# Designing a nanobody against carbon storage regulator

The target is carbon storage regulator from the Stutzerimonas stutzeri group.

Target sequence: MGKLLINRNRGQRVRLGVAEGHDPAELIRQLMTEGIWIEGEWVEARGQFRLVIEAPDGVQVLREELLANVR

Starting nanobody, numbered sequentially along the chain: QVKLEESGGGLVQAGRSLRLSCAASEHTFSRYDMGWFRQAPGKERESVAVIQSSDGSTSYADSVKGRFTISRDNAKKTLYLQMNSLKPEDTAVYYCAAVEDTINSEISWGQGTQVTVSS

A model of the two together, with the target as the first chain:
Amino acid sequence: MGKLLINRNRGQRVRLGVAEGHDPAELIRQLMTEGIWIEGEWVEARGQFRLVIEAPDGVQVLREELLANVR
Amino acid sequence: QVKLEESGGGLVQAGRSLRLSCAASEHTFSRYDMGWFRQAPGKERESVAVIQSSDGSTSYADSVKGRFTISRDNAKKTLYLQMNSLKPEDTAVYYCAAVEDTINSEISWGQGTQVTVSS
Repeated sequence: MGKLLINRNRGQRVRLGVAEGHDPAELIRQLMTEGIWIEGEWVEARGQFRLVIEAPDGVQVLREELLANVR
Repeated sequence: QVKLEESGGGLVQAGRSLRLSCAASEHTFSRYDMGWFRQAPGKERESVAVIQSSDGSTSYADSVKGRFTISRDNAKKTLYLQMNSLKPEDTAVYYCAAVEDTINSEISWGQGTQVTVSS
């Protein structure tokens, strides 16, 4: 279970996907037992959402602006 | 912010390989999410490959999967793109991109390196 801190401007997104090289059956088991946890806080002074994402290692978290075909 | 300089572009025959490099100016290089974009004449700039700083995970455009490999060397502050089995449709200016996880961070771009694939 990994923990990641990501700051997002209003309207910015992250994509949660499946990393290559991980056993899909094991990833599903981890999701069924532990899930994915997302904690968010609006930081008024900075005008940003601060997200803390906890997920199994096989879950890939990417900023949308680095992906050409995200929505 | 971070200064990025691409190199390794050139004219190459279809089916051959080419390796692009992107040198970064910052010793905090390991904190950057990075990627390669490309822009062909008359087209929008598109994402080609991305590598995440936190765990090194990668993502690729469908058109390059299995042929291109993104990697990074934090000690050398360098991002790489290994391009195998090149096709004429890979012809484009290739740009290095970086985003630091800081407040108000925006994509930092290099100046680009031209890749031309001839048949």

All structures and outcomes here are computed predictions, untested by experiment.

## Design 1

What does T to Y at position 58, in the nanobody's CDR2, do? The starting design has no reliable placement on the target, so T58 has no known partners.

The substitution is expected to hurt. The placement stays uncertain, leaving no contacts to explain why.

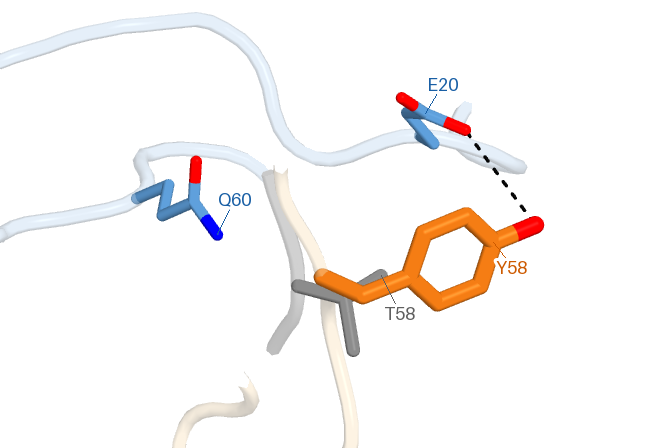
T to Y at position 58 near target E20 and Q60, with the old side chain gray, the new one orange and target residues blue. These views use one predicted model apiece and draw its polar contacts as dashes; the description keeps to bonds found in a majority of the models.

## Design 2

How does the starting design respond to D to L at position 33 (CDR1) with I to K at position 107 (CDR3)? Neither original residue has established contacts.

Computed binding goes down. One substitution removes a charge and the other adds one, but their effects cannot be separated, and no dependable pose emerges.

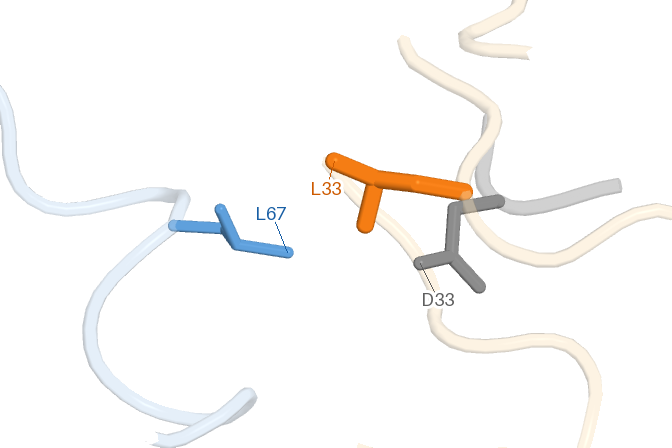
D to L at position 33 near target L67, with the old binder laid onto the new pose.

## Design 3

What about S to E at position 59 (CDR2) with D to W at position 101 (CDR3)? What the old residues touch is again unknown.

The pair is predicted to be harmful. The nanobody still finds no settled position, so the cause is unclear.

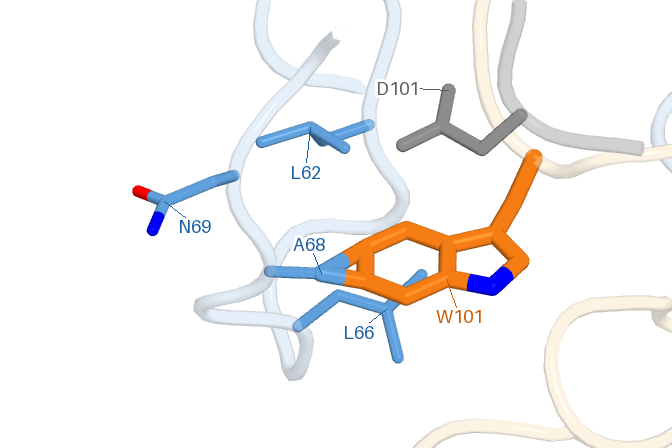
D to W at position 101 near target L62, L66, A68 and N69, with the old binder laid onto the new pose.

## Design 4

Does S to N at position 54 make a difference? This CDR2 serine has no identifiable partner.

The longer polar side chain is predicted to be damaging, and the complex remains too uncertain to suggest a reason.

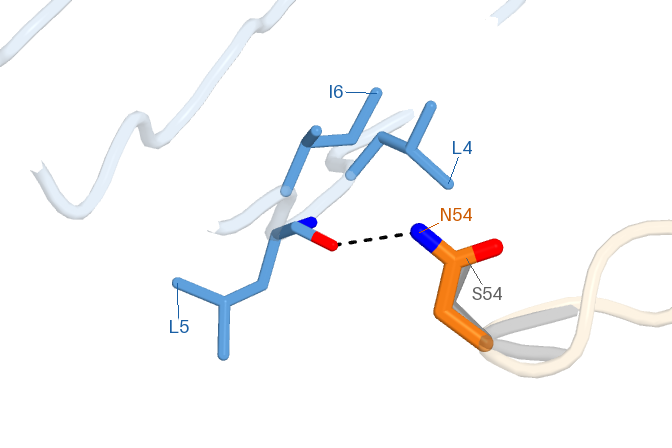
S to N at position 54 near target L4, L5 and I6, with the old binder laid onto the new pose.

## Design 5

What happens with D to V at position 101 alone? The aspartate's contacts are undefined.

Computed binding falls. Trading this charge for a small hydrophobic group yields no reliable pose, so the starting design remains the current lead.

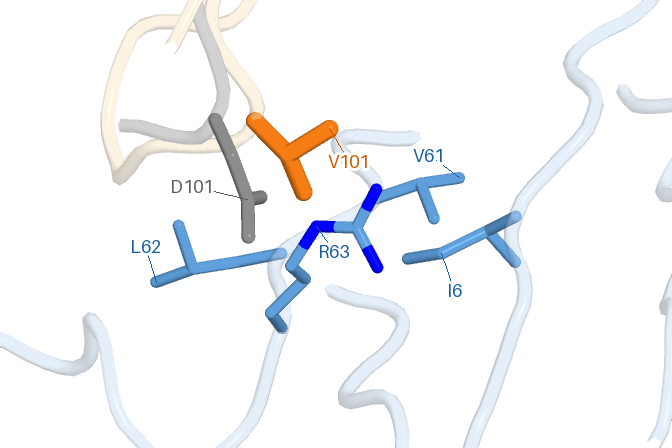
D to V at position 101 near target I6, V61, L62 and R63, with the old binder laid onto the new pose.

## Design 6

How do D to N at position 101 and S to N at position 105 fare together? Neither CDR3 residue has known partners beforehand.

They are expected to help, and this design becomes the current lead. A credible pose appears, with the backbone of binder N101 hydrogen bonding to target R63. Binder N105 hydrogen bonds to the target's N7 backbone and to R8, N9 and Q12, also resting against those three. Asparagine both donates and accepts hydrogen bonds, which probably suits this polar patch, though the credit belongs to the pair.

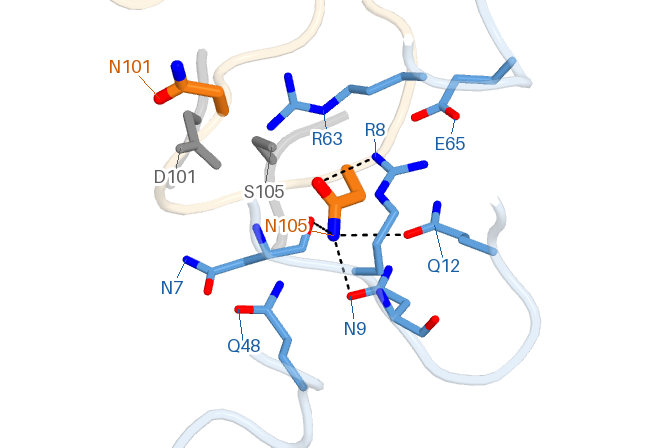
S to N at position 105 and D to N at position 101, with target N7, R8, N9, Q12 and R63.

## Design 7

What follows from N to A at position 105? In the current lead, this asparagine bonds with target N7, R8, N9 and Q12.

The substitution is predicted to be harmful, and the pose becomes uncertain. Alanine's side chain cannot hydrogen bond, so this single change suggests that the N105 amide helps anchor CDR3.

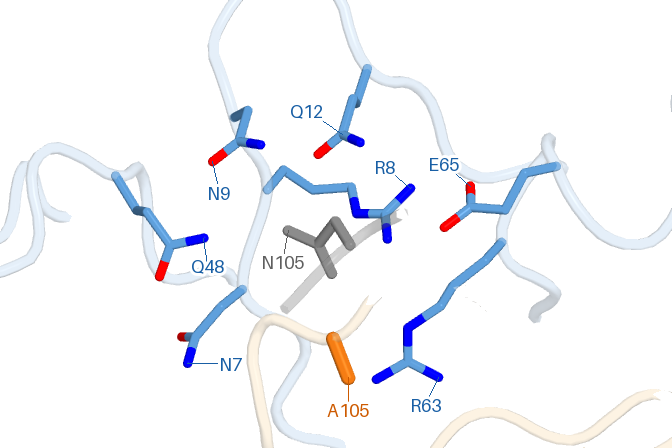
N to A at position 105, with target N7, R8, N9 and Q12.

## Design 8

What comes of M to V at position 34 (CDR1) with I to R at position 107? Binder M34 only grazes target L66, while binder I107 lies against target E65.

Computed binding drops sharply, and no trustworthy pose remains. Arginine might seem a natural partner for E65, but a nearby opposite charge does not guarantee a fit. Either substitution could be responsible.

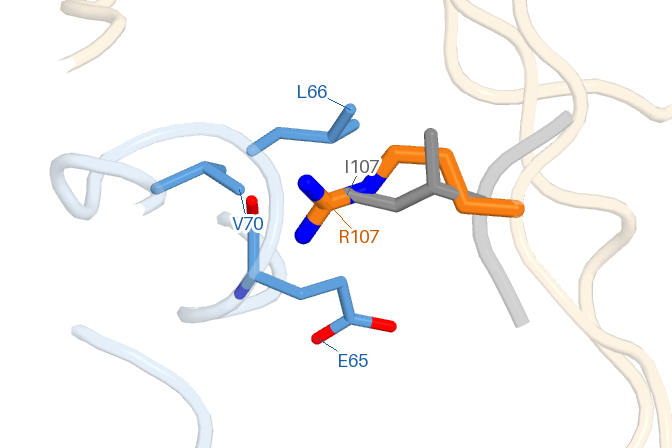
I to R at position 107 near target E65, L66 and V70, with the variant laid onto the earlier design's pose.

## Design 9

What is the effect of N to A at both positions 101 and 105? Binder N101 bonds to target R63 through its backbone, and binder N105 engages target N7, R8, N9 and Q12.

The combination is predicted to be highly damaging, with no reliable placement. The setback exceeds that of changing position 105 alone, hinting that the N101 side chain also contributes.

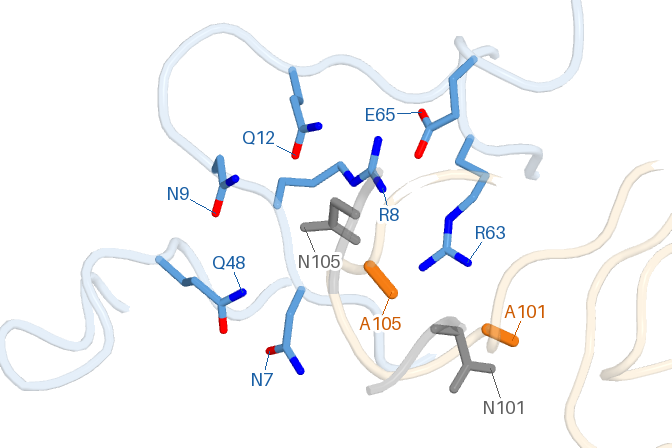
N to A at positions 105 and 101, with target N7, R8, N9, Q12 and R63.

## Design 10

How does the current lead take S to F at position 59 with E to G at position 100? Binder S59 hydrogen bonds to target R15, and binder E100 just brushes target R63.

Computed binding goes up substantially, and both substitutions are carried forward. F59 nestles against target L62, L67 and V70, while G100 still has little contact with R63. Burying an aromatic ring among hydrophobic side chains is a plausible gain, and glycine may let CDR3 bend more easily. Neither is tested alone.

The framework also shifts. Binder R45 and S47 gain backbone hydrogen bonds to target N69 and A68, respectively, and binder K65 forms a salt bridge with target E20. Binder F37 and R45 lose contacts with target V70, and binder E44 stops packing against target N69.

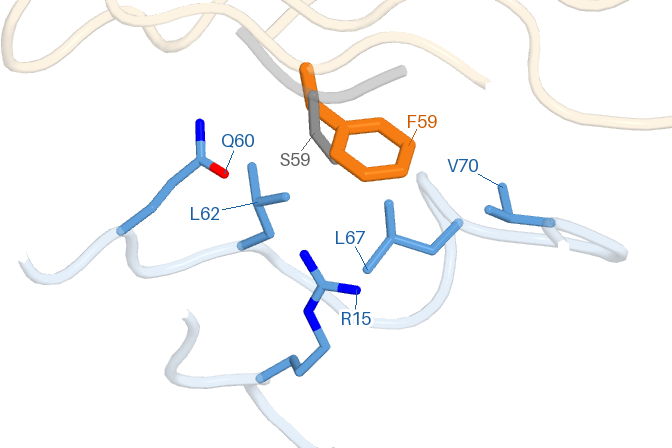
S to F at position 59, with target R15, L62, L67 and V70.

## Design 11

What does I to E at position 103 do? The backbone of this CDR3 isoleucine hydrogen bonds to target Q48.

The substitution is predicted to be advantageous and joins the current lead. The backbone bond persists. Elsewhere, binder E46 and S47 settle against target N69 and V70, although binder K43 approaches the like-charged target R71. Glutamate may suit the polar surroundings near target R46, but it forms no salt bridge, so the reason is uncertain.

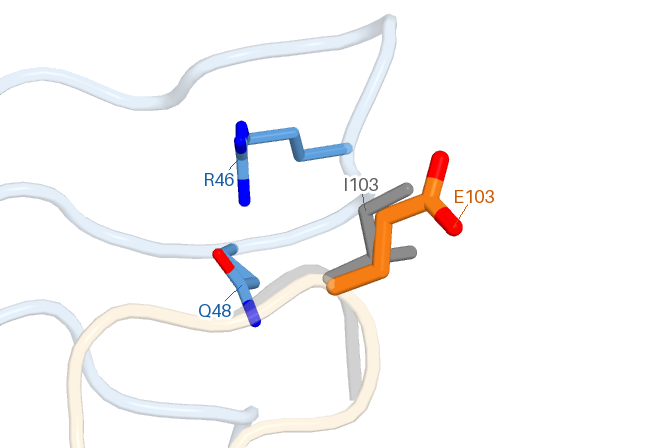
I to E at position 103, with target R46 and Q48.

## Design 12

How does N to T at position 104 fare? Binder N104, in CDR3, makes a backbone hydrogen bond to target N9.

It is expected to hurt. T104 keeps that bond, but binder R45 and E46 lose contacts with target N69, while binder R45 and W109 gain contacts with target V70. These distant shifts offer no clear explanation.

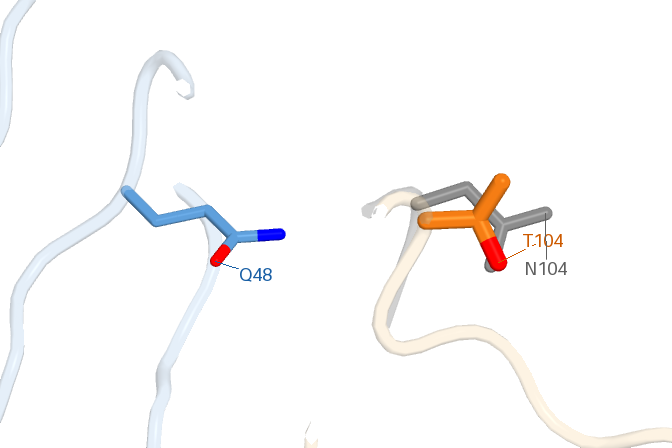
N to T at position 104, with target Q48.

## Design 13

And N to L at position 104? The starting point is again asparagine, with its backbone bond to target N9.

Computed binding goes down. The bond survives, and the framework loses the same contacts with target N69. Since both polar threonine and hydrophobic leucine fall short, asparagine may favor a particular loop shape.

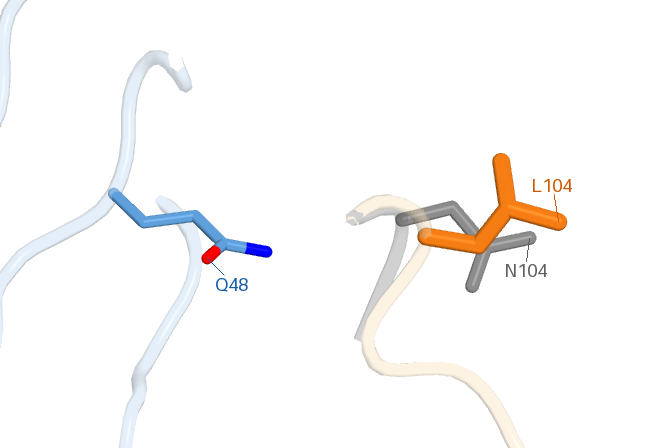
N to L at position 104, with target Q48.

## Design 14

What results from N to Y at position 101 with E to K at position 106? In the current lead, binder N101 hydrogen bonds to target R63 and the backbone of target L5 and N7, and packs against N7. Binder E106 scarcely reaches target N9.

The pair is predicted to be very harmful. Y101 leans on target L4 and L5 without those hydrogen bonds, and K106 has no lasting partner. Binder S47 and D62 also lose contacts with target V70 and R71. The missing bonds probably matter, though the charge reversal may share the blame.

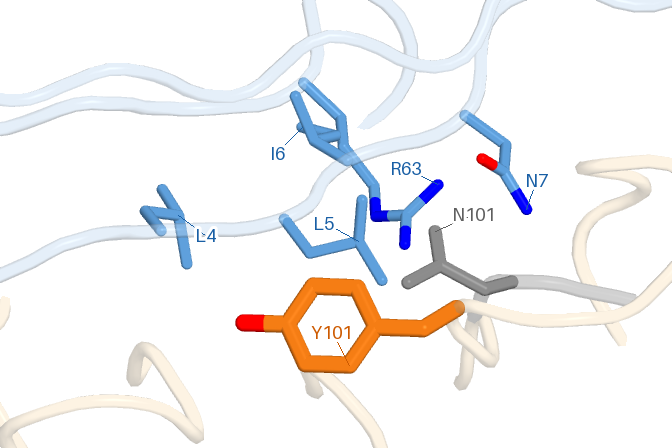
N to Y at position 101, with target L4, L5, I6, N7 and R63.

## Design 15

What if the only substitution is N to Q at position 101? The asparagine links target L5, N7 and R63.

This is predicted to be damaging. Q101 keeps the bonds to the L5 and N7 backbone and packs on target I6 and N7, but loses R63. Binder Q52 also loses its bond to target V61, although binder N105 gains contact with target N9. One extra carbon apparently makes the amide too long to satisfy all three partners.

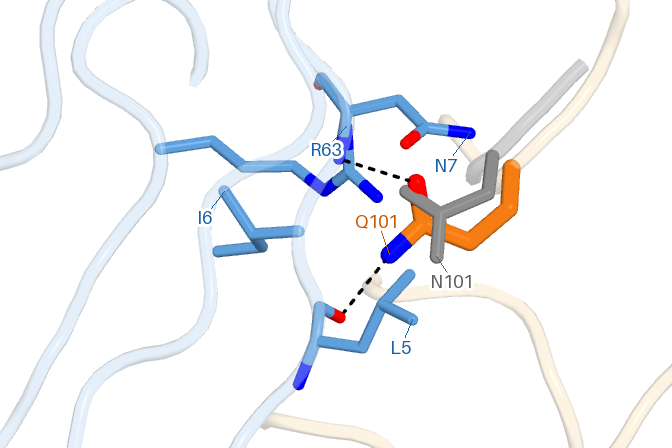
N to Q at position 101, with target L5, I6, N7 and R63.

## Design 16

How do G to P at position 100 and I to M at position 107 perform? Binder G100 lightly touches target R63, and binder I107 rests on target E65.

Together they are expected to hurt considerably. P100 gains a backbone hydrogen bond to R63, M107 reaches both E65 and target L66, and binder D33 and F37 add packing. However, binder S47 and D62 lose contacts with target V70 and R71. Rigid proline may distort CDR3, but methionine's part cannot be separated out.

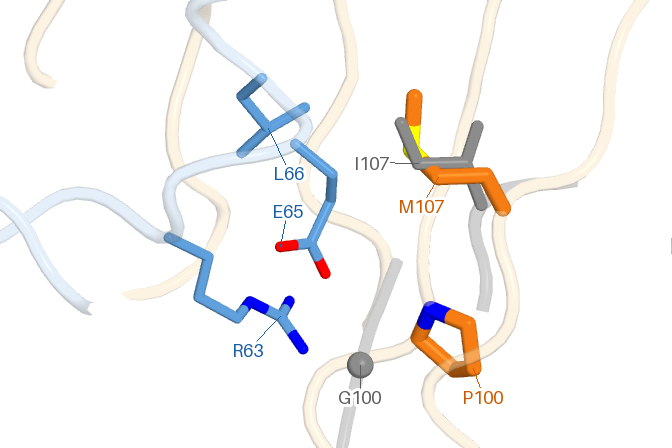
I to M at position 107 and G to P at position 100, with target R63, E65 and L66.

## Design 17

What happens with N to Y at position 105 and I to N at position 107? Binder N105 hydrogen bonds to target Q12 and the backbone of target N7, while binder I107 packs against target E65.

Computed binding goes down steeply, and the pose is no longer dependable. Tyrosine may be too bulky for the amide's site, and asparagine may pack less well than isoleucine. Either or both could account for the loss.

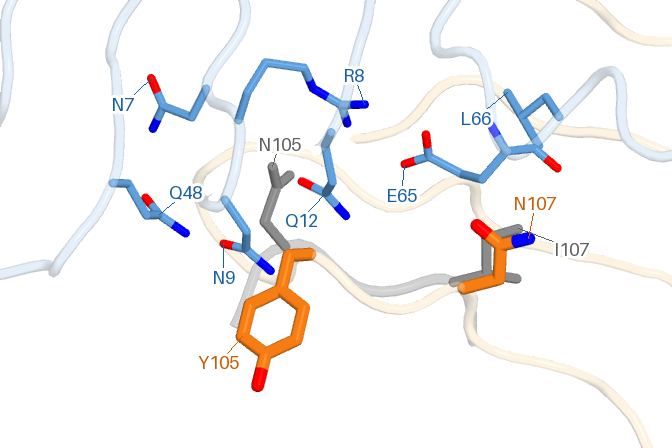
N to Y at position 105 and I to N at position 107 near target N7, Q12 and E65, with the variant laid onto the earlier design's pose.

## What this target wants from a binder

Design 11 is the best overall, with a confidently modelled interface and far better predicted binding than the start. It carries F59, G100, N101, E103 and N105.

Its sequence: QVKLEESGGGLVQAGRSLRLSCAASEHTFSRYDMGWFRQAPGKERESVAVIQSSDGSTFYADSVKGRFTISRDNAKKTLYLQMNSLKPEDTAVYYCAAVGNTENNEISWGQGTQVTVSS

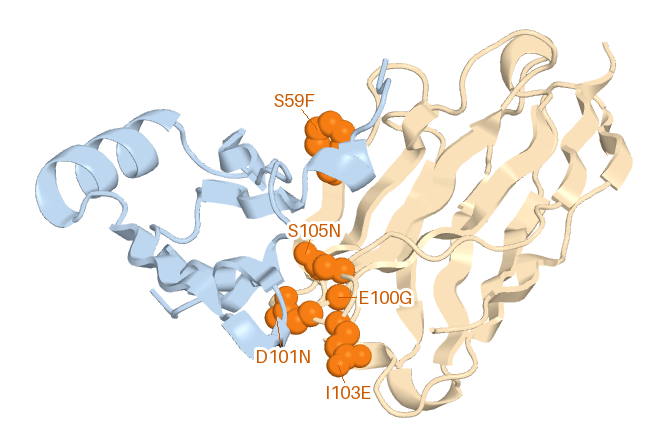
The whole final complex, with the target pale blue, the binder pale orange and side chains that differ from the start as orange spheres.

In CDR3, the predictions favor short amides: binder N101 for target L5, N7 and R63, and binder N105 for target N7 and Q12. They also prefer asparagine at binder position 104 and glutamate at 103, although both contact the target through their backbone.

The target's hydrophobic L62, L66, L67 and V70 appear to want nonpolar cover. Binder F59, favored together with G100, covers all but L66, which meets binder F37, V50 and V99. Salt bridges join binder D33, E46 and K65 to target R63, R71 and E20, respectively, and the framework adds backbone bonds along the target's tail. Most of these supporting positions are not varied.

The predictions argue against lengthening binder N101 or stripping the amide from N105. They also disfavor proline at binder position 100 and replacements for I107, though these appear only in pairs. Extra local contacts seem to count for little when the rest of the interface loosens.